Interviewer: The binder, an antibody Fv, covers two helical stretches and their adjoining loops on an aryl-sulfate sulfotransferase from Alphaproteobacteria.

The target sequence is: MTGRPRKRSLTLRGHRTSVSLEDPFWQAFREIAAAEGRALNDLAAEIDAARPPGMGLASAIRVHVLAHYRGG

The starting binder is: VH: QVQLVQSGAEVKKPGASVKVSCKASGYSFTRSYMHWVRQAPGQGLEWMGRIFVGTALTKYAPRLQDRVTMTRDTSTSTVYMELSSLRSEDTAVYYCARDLNGTPKDPTPFAYWGQGTTVTVSS VL: DVVMTQSPLSLPVTLGQPASISCKSSQSPPDEDLEIFLNWFQQRPGQSPRRLIYKISNRDSGVPDRFSGSGSGTDFTLKISRVEAEDVGVYYCMQLYNGLNTFGQGTRLEIK

The predicted pose of the binder on its target:
């Protein structure tokens, strides 16, 4: 089911974690990393380190994707 | 049509800073990366770094990371590159170059270039 | 750190003859699924650089079809099938690797 969140594995600074992301967000996230020529885990770690207290990593990734494609 | 217009030539002394501007027109400004590339006299091209304009997120070449800062002003569609602690080897033409927020299938890196800004550092 | 090595550094060519420029990278993508972001640029005398080729072999809009790019792994080639007077200039390869762009030293193409 392409619209439902699906679990995605990530490795952040040497430890494994997972996020639930819908296919469109996951694919856009991968595209951003690829366009910058960087590993997905590196981009995820940067987002994780910068996210506000109380915001989950999945939400921070969705916000990052939205900001990227909106241009801010 | 996309245009990138850079600020005029600068003459600086060693130890000073320089801030070069690059004004964009003709496209959505905030959904793009702006790169800076320099070329010393008679030398090749050196990539300095880039900024994603909408979020101001930067990536710098490691050799320059301690001295370069890239910023933008979305209200004037302008990107800035500031280089501090200038040395004579920083004498170069500085170019801005734009790429659109593309996909891996259809990337547009370095599609548009500014006219160049000459920075001369002399003692 | 990526090192991009071009050869030759100077390339005198007779008008109408082919030209070939080699570019070798010290790094290949660690993941076979990652796209290789290898670009070629032309800088004519007194001008800003211009992109010719992106992603190894894709010609940019307005680039004549006498220009072609090829290669894989760490070895890449720019070819000009028939050199014209307007092709005089310096040619650079550039690789995007791990978030960083690195140019080759440049190849100066001259008409002999």
């Amino acid at each position: 089911m392409t619209g439902r969140p699906r679990k995605r594995s990530l490795t952040l600074r040497g430890h494994r974690t997972s996020v639930s992301l819908e296919d469109p967000f996951w694919q856009a996230f991968r595209e951003i990393a690829a366009a910058e020529g960087r590993a997905l885990n590196d981009l995820a770690a940067e987002i994780d380190a910068a996210r506000p207290p109380g915001m989950g990593l999945a939400s921070a990734i969705r916000v990052h994707v939205l900001a990227h494609y909106r241009g801010g | 049509q996309v245009q990138l217009v850079q600020s005029g030539a600068e003459v600086k002394k060693p130890g000073a800073s320089v801030k070069v501007s690059c004004k964009a027109s003709g496209y959505s400004f905030t959904r793009s990366y702006m790169h800076w590339v320099r070329q010393a006299p008679g030398q090749g091209l050196e990539w300095m770094g880039r900024i994603f304009v909408g979020t101001a997120l930067t990536k710098y070449a490691p050799r320059l990371q301690d001295r370069v800062t890239m910023t933008r002003d979305t209200s004037t569609s302008t990107v800035y590159m500031e280089l501090s602690s200038l040395r004579s080897e920083d004498t170069a033409v500085y170019y801005c170059a734009r790429d659109l927020n593309g996909t891996p299938k259809d990337p547009t890196p370095f599609a548009y270039w500014g006219q160049g800004t000459t920075v001369t550092v002399s003692s | 750190d990526v090192v991009m090595t071009q050869s030759p550094l100077s390339l005198p060519v007779t008008l109408g003859q082919p030209a070939s420029i080699s570019c070798k990278s010290s790094q290949s993508p660690p993941d076979e699924d990652l796209e290789i972001f290898l670009n070629w640029f032309q800088q004519r005398p007194g001008q800003s650089p211009r992109r010719l080729i992106y992603k190894i072999s894709n010609r940019d809009s307005g680039v004549p079809d006498r220009f072609s790019g090829s290669g894989s792994g760490t070895d890449f080639t720019l070819k000009i099938s028939r050199v014209e007077a307007e092709d005089v200039g310096v040619y650079y390869c550039m690789q995007l690797y791990n978030g960083l762009n690195t140019f080759g030293q440049g190849t100066r193409l001259e008409i002999k």

How are the variants judged?

Designer: Structures and effects alike are computed, not measured, with each effect drawn from a comparison of predicted interfaces. Every variant is made from the incumbent, the best design so far, and judged against it. Binder residues are marked heavy or light and numbered sequentially along each chain; all others are the target's.

Interviewer: What does L to N at light position 96 do?

Designer: Predicted binding is reduced. Light L96, in CDR-L3, rests against target E36 and G37, whereas the asparagine variant cannot be placed reliably. A polar amide is probably a poor substitute for that nonpolar packing.

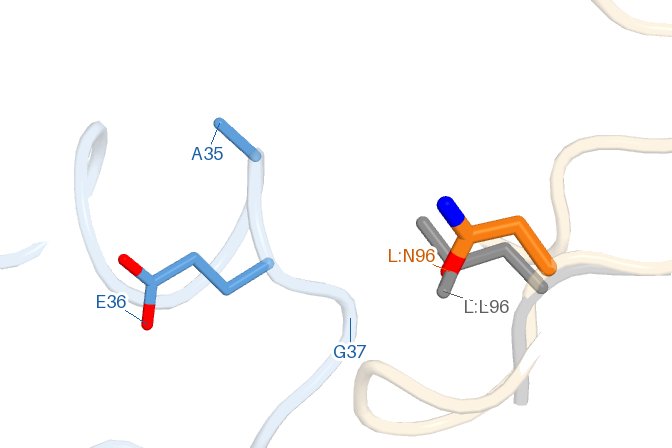
L to N at light position 96, laid onto the incumbent's pose, with the old side chain gray, the new one orange and target A35, E36 and G37 blue. Here and below, any dashes link polar atoms that lie close in one sampled model; the description keeps to bonds found in a majority of the models.

Interviewer: And Y to L at light position 97?

Designer: Predicted binding is improved, and this becomes the incumbent. Either side chain only grazes target G37, and light G99 loses its backbone hydrogen bond to E36, so the contacts do not explain the gain.

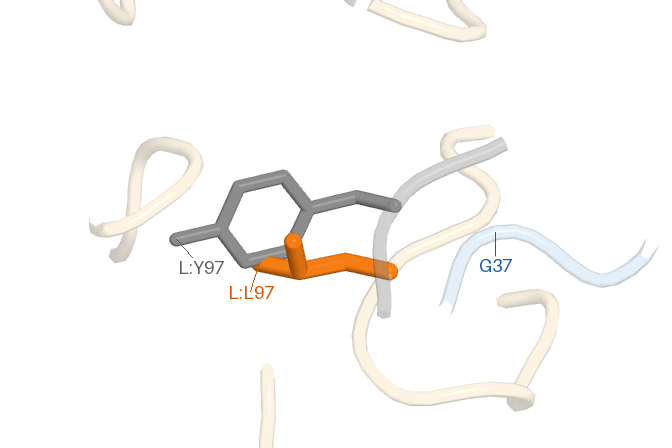
Y to L at light position 97, beside target G37.

Interviewer: What about G to A at heavy position 102?

Designer: Predicted binding is essentially unchanged, so the incumbent stays. This CDR-H3 residue goes from brushing target H68 to hydrogen bonding with it through the backbone. Meanwhile heavy K59 comes near target R38, and their like charges may offset any benefit.

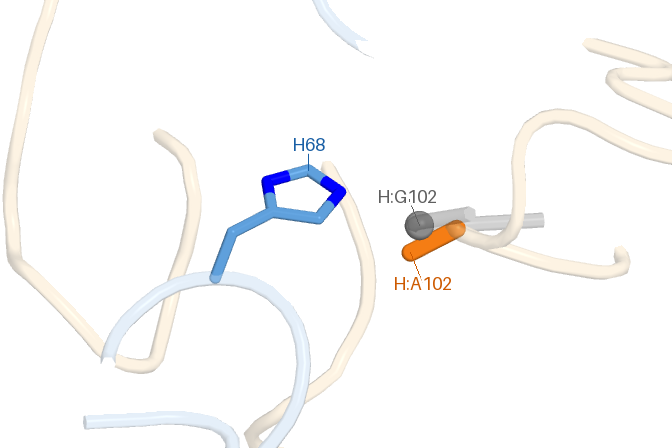
G to A at heavy position 102, beside target H68.

Interviewer: How does R to N at heavy position 50 fare with N to R at light position 98?

Designer: The pair is computed to be strongly unfavorable. In the incumbent, heavy R50 in CDR-H2 forms a salt bridge with target E36, and light N98 bonds backbone to backbone with G37. The variant has no dependable binding mode. Losing the bridge is a plausible cause, but the mutations are not separated.

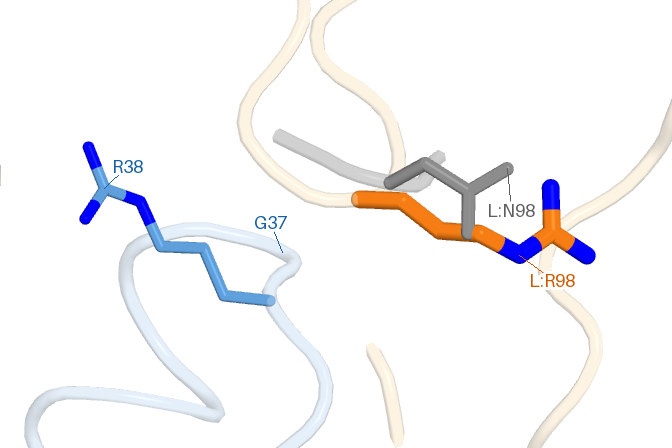
N to R at light position 98, with target G37 and R38.

Interviewer: And F to A at heavy position 110, with N to G at light position 98?

Designer: The predicted effect is positive, and both are carried forward. Heavy position 110, in CDR-H3, has no consistent target contact before or after. Light G98 keeps the backbone hydrogen bond to G37, which needs no side chain, and heavy K59 approaches the like-charged R38. None of this explains the gain, and neither mutation can be credited alone.

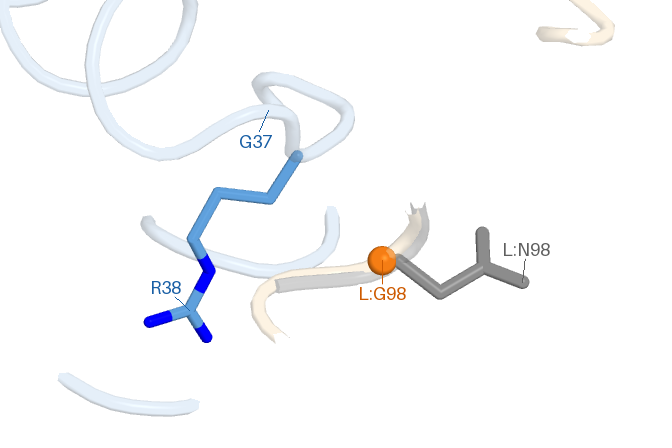
N to G at light position 98, with target G37 and R38.

Interviewer: What follows from Y to R at heavy position 33, plus F to N at light position 37?

Designer: Together they are expected to hurt badly. Heavy Y33, in CDR-H1, hydrogen bonds to target E36 and lies against E36 and H68, while light F37, in CDR-L1, covers A34, A35 and G37. With both rings replaced, the binder's placement is uncertain, and this variant alone cannot assign the blame.

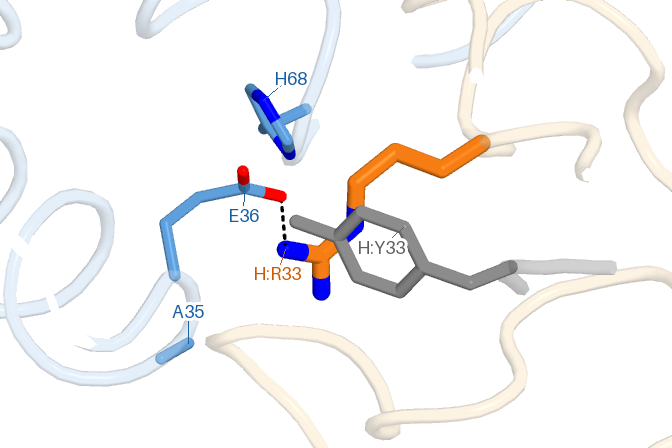
Y to R at heavy position 33, with target A35, E36 and H68.

Interviewer: What about L to H at light position 96?

Designer: Predicted binding is greatly reduced. Leucine's packing against target E36 and G37 gives way to an unreliable complex. Histidine and asparagine are both more polar and differently shaped, suggesting that this spot prefers an aliphatic side chain.

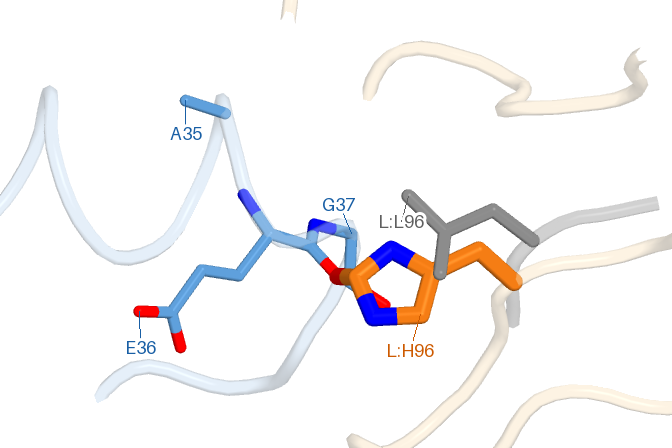
L to H at light position 96, with target A35, E36 and G37.

Interviewer: And R to Y at heavy position 50?

Designer: It is predicted to be very harmful, leaving no convincing bound arrangement. Neutral tyrosine cannot make the salt bridge to target E36. That attraction apparently outweighs the cost of holding arginine near the positive R38.

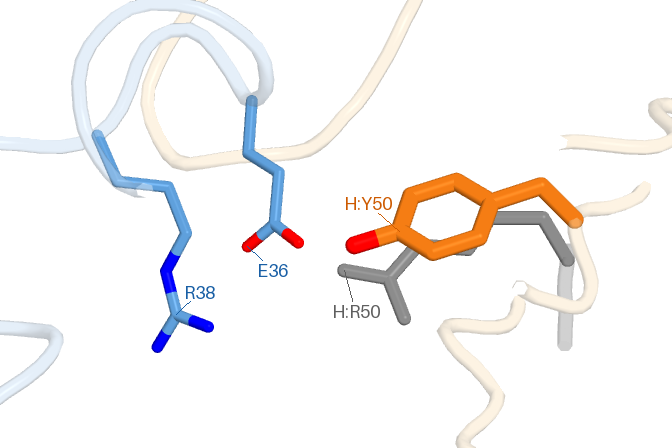
R to Y at heavy position 50, with target E36 and R38.

Interviewer: How does Y to L at heavy position 33 compare?

Designer: The predicted effect is strongly negative, and the binder finds no clear seat. Leucine is hydrophobic, but it lacks both the hydroxyl that bonds to target E36 and the flat ring that meets H68. Either loss could matter.

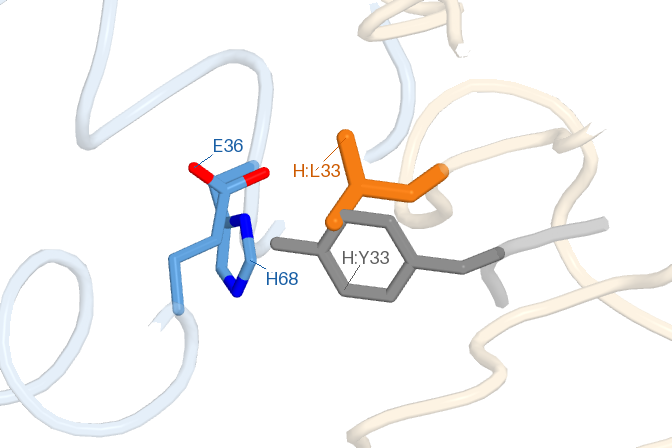
Y to L at heavy position 33, with target E36 and H68.

Interviewer: What of L to Y at heavy position 57, with K to R at heavy position 105?

Designer: That combination is computed to be highly unfavorable. In CDR-H2, tyrosine presses against target H64, which leucine only skims. In CDR-H3, lysine's packing and salt bridge with E31 disappear, and arginine leans on Y69 instead. The lost bridge may outweigh the added packing, though neither mutation is isolated. Keeping a charge does not guarantee keeping its partner.

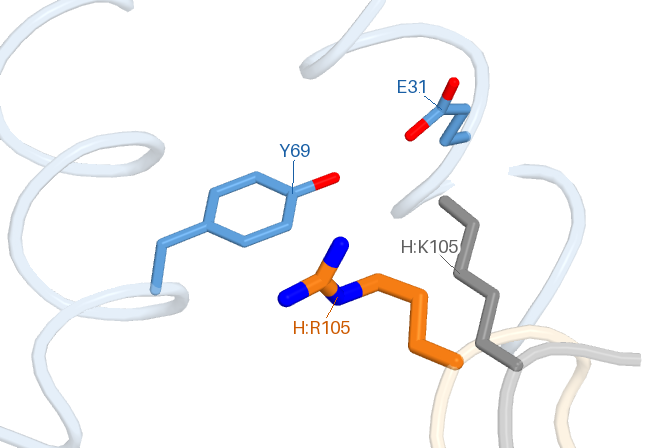
K to R at heavy position 105, with target E31 and Y69.

Interviewer: And R to L at heavy position 50, with L to F at light position 97?

Designer: Predicted binding is sharply reduced, and the new contacts cannot be read with confidence. Light L97 hardly reaches target G37, whereas heavy R50 pairs with E36. Since replacing that arginine with tyrosine is damaging by itself, the missing charge is the likelier cause.

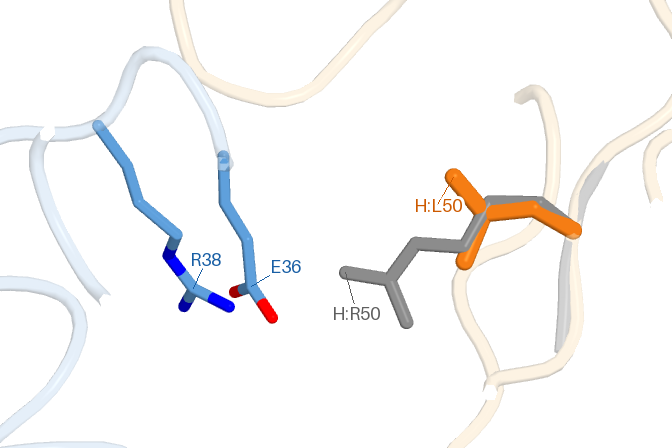
R to L at heavy position 50, laid onto the incumbent's pose, with target E36 and R38.

Interviewer: What happens with F to Q at heavy position 52 and L to I at heavy position 57?

Designer: They are expected to hurt. Heavy F52 sits against target H68, which glutamine scarcely reaches, while heavy position 57 remains at the fringe of H64 with either residue. This suggests a cost from lost aromatic packing, although isoleucine may contribute.

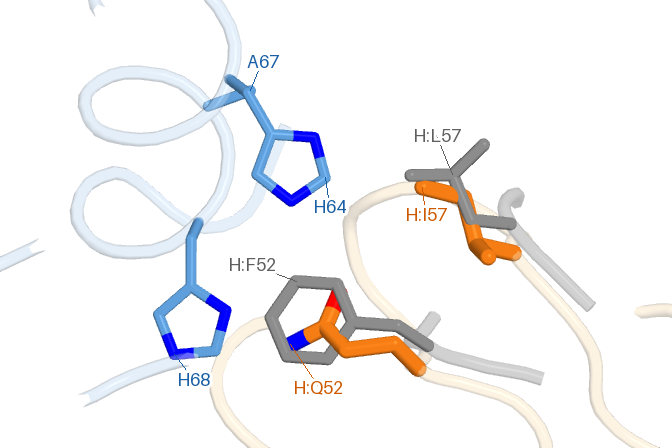
F to Q at heavy position 52 and L to I at heavy position 57, with target H64, A67 and H68.

Interviewer: And Y to L at heavy position 33, with G to Y at light position 99?

Designer: The pair is predicted to be very harmful, with no trustworthy placement. It removes the tyrosine that engages target E36 and H68, and adds bulk where light G99 bonds to the backbone of G37. The heavy mutation is damaging alone, so this says little about the light one.

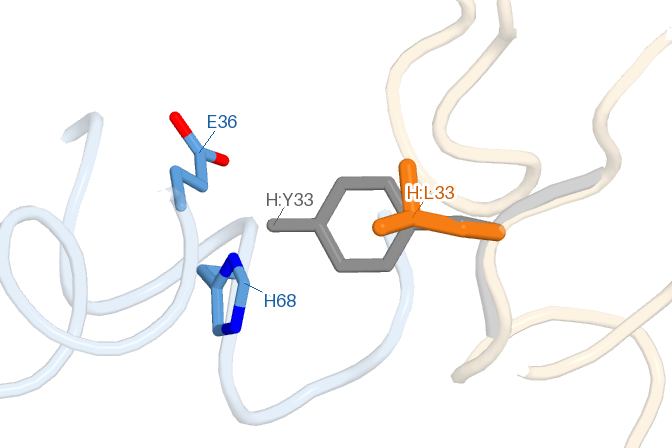
Y to L at heavy position 33, laid onto the incumbent's pose, with target E36 and H68.

Interviewer: What does F to N at light position 37 do alone?

Designer: It is expected to help, and the variant becomes the incumbent. Asparagine gives up the ring's packing on target A34, A35 and G37 and makes no lasting contact itself. However, light L34 now settles against G37 and R38, heavy R31 gains a hydrogen bond to the Y69 backbone, and heavy K59 is no longer near R38. Removing the ring may let the binder sit better overall. This also points to heavy R33 as the problem in the earlier pairing.

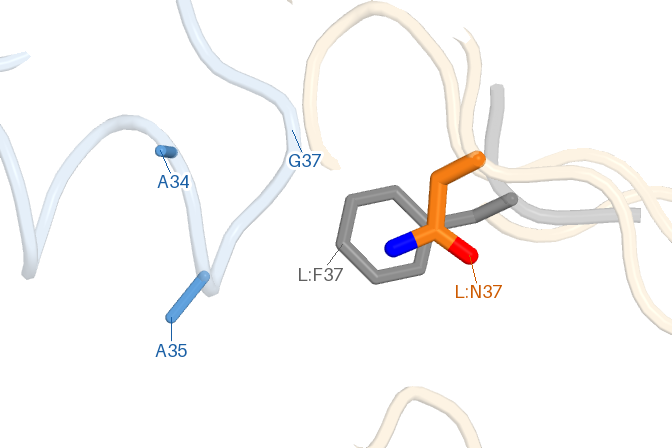
F to N at light position 37, with target A34, A35 and G37.

Interviewer: How about G to F at light position 99?

Designer: Predicted binding is greatly reduced, and the bound geometry is uncertain. Glycine bonds backbone to backbone with target G37, an approach that probably leaves no room for a ring.

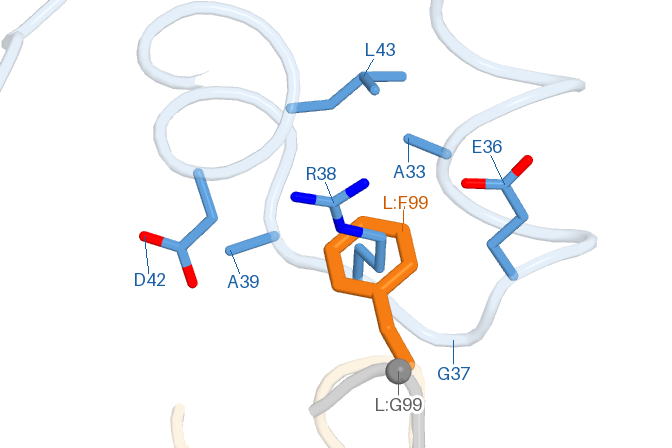
G to F at light position 99, laid onto the incumbent's pose, with target residues including E36, G37, R38 and A39.

Interviewer: And G to V at heavy position 54?

Designer: The predicted effect is strongly negative. This CDR-H2 glycine only brushes target G71 and G72, yet the valine variant has no reliable fit. Such faint contacts do not explain the loss; a branched side chain may crowd the target or distort the binder's loop.

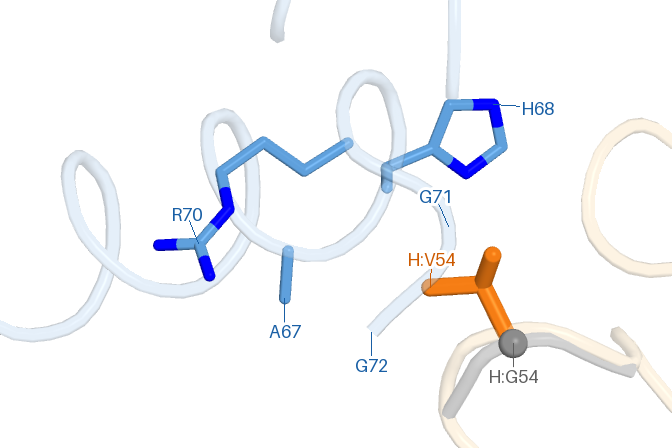
G to V at heavy position 54, laid onto the incumbent's pose, with target residues including R70, G71 and G72.

Interviewer: Which design is best overall?

Designer: The incumbent, whose predicted binding is greatly improved over the start, although its interface is modelled with only moderate confidence. It carries F to A at heavy position 110 and, in the light chain, F to N at position 37, Y to L at position 97 and N to G at position 98.

Its sequence is: VH: QVQLVQSGAEVKKPGASVKVSCKASGYSFTRSYMHWVRQAPGQGLEWMGRIFVGTALTKYAPRLQDRVTMTRDTSTSTVYMELSSLRSEDTAVYYCARDLNGTPKDPTPAAYWGQGTTVTVSS VL: DVVMTQSPLSLPVTLGQPASISCKSSQSPPDEDLEINLNWFQQRPGQSPRRLIYKISNRDSGVPDRFSGSGSGTDFTLKISRVEAEDVGVYYCMQLLGGLNTFGQGTRLEIK

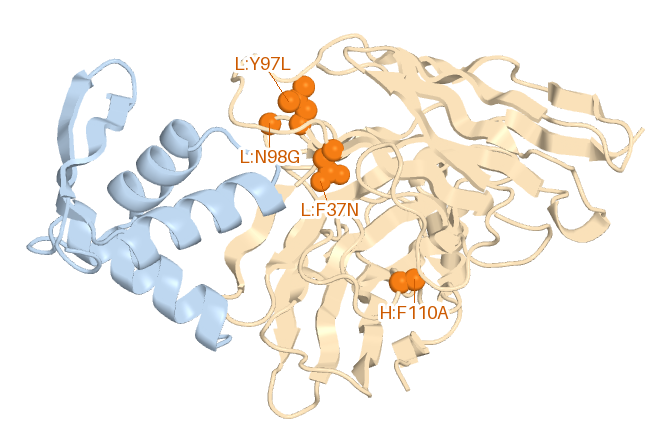
The whole final complex, with the target pale blue, the binder pale orange and side chains that differ from the start as orange spheres.

Interviewer: So what does this target want from a binder?

Designer: The predictions favor surrounding target E36 with a positive arginine at heavy position 50, a hydrogen-bonding tyrosine at heavy 33 and a nonpolar leucine at light 96. On the weaker evidence of paired mutations, they also favor an aromatic ring at heavy 52 against H68 and a lysine at heavy 105 opposite E31.

Target G37 is held through the backbones of light G98 and G99, with light L34 alongside, while heavy T30, R31 and T55 meet G71, Y69 and A67 respectively. Near G37, asparagine at light 37 and leucine at light 97 are preferred to the starting rings. The predictions disfavor removing the partners of E36, putting polar residues at light 96, and adding bulk to the glycines at light 99 and heavy 54.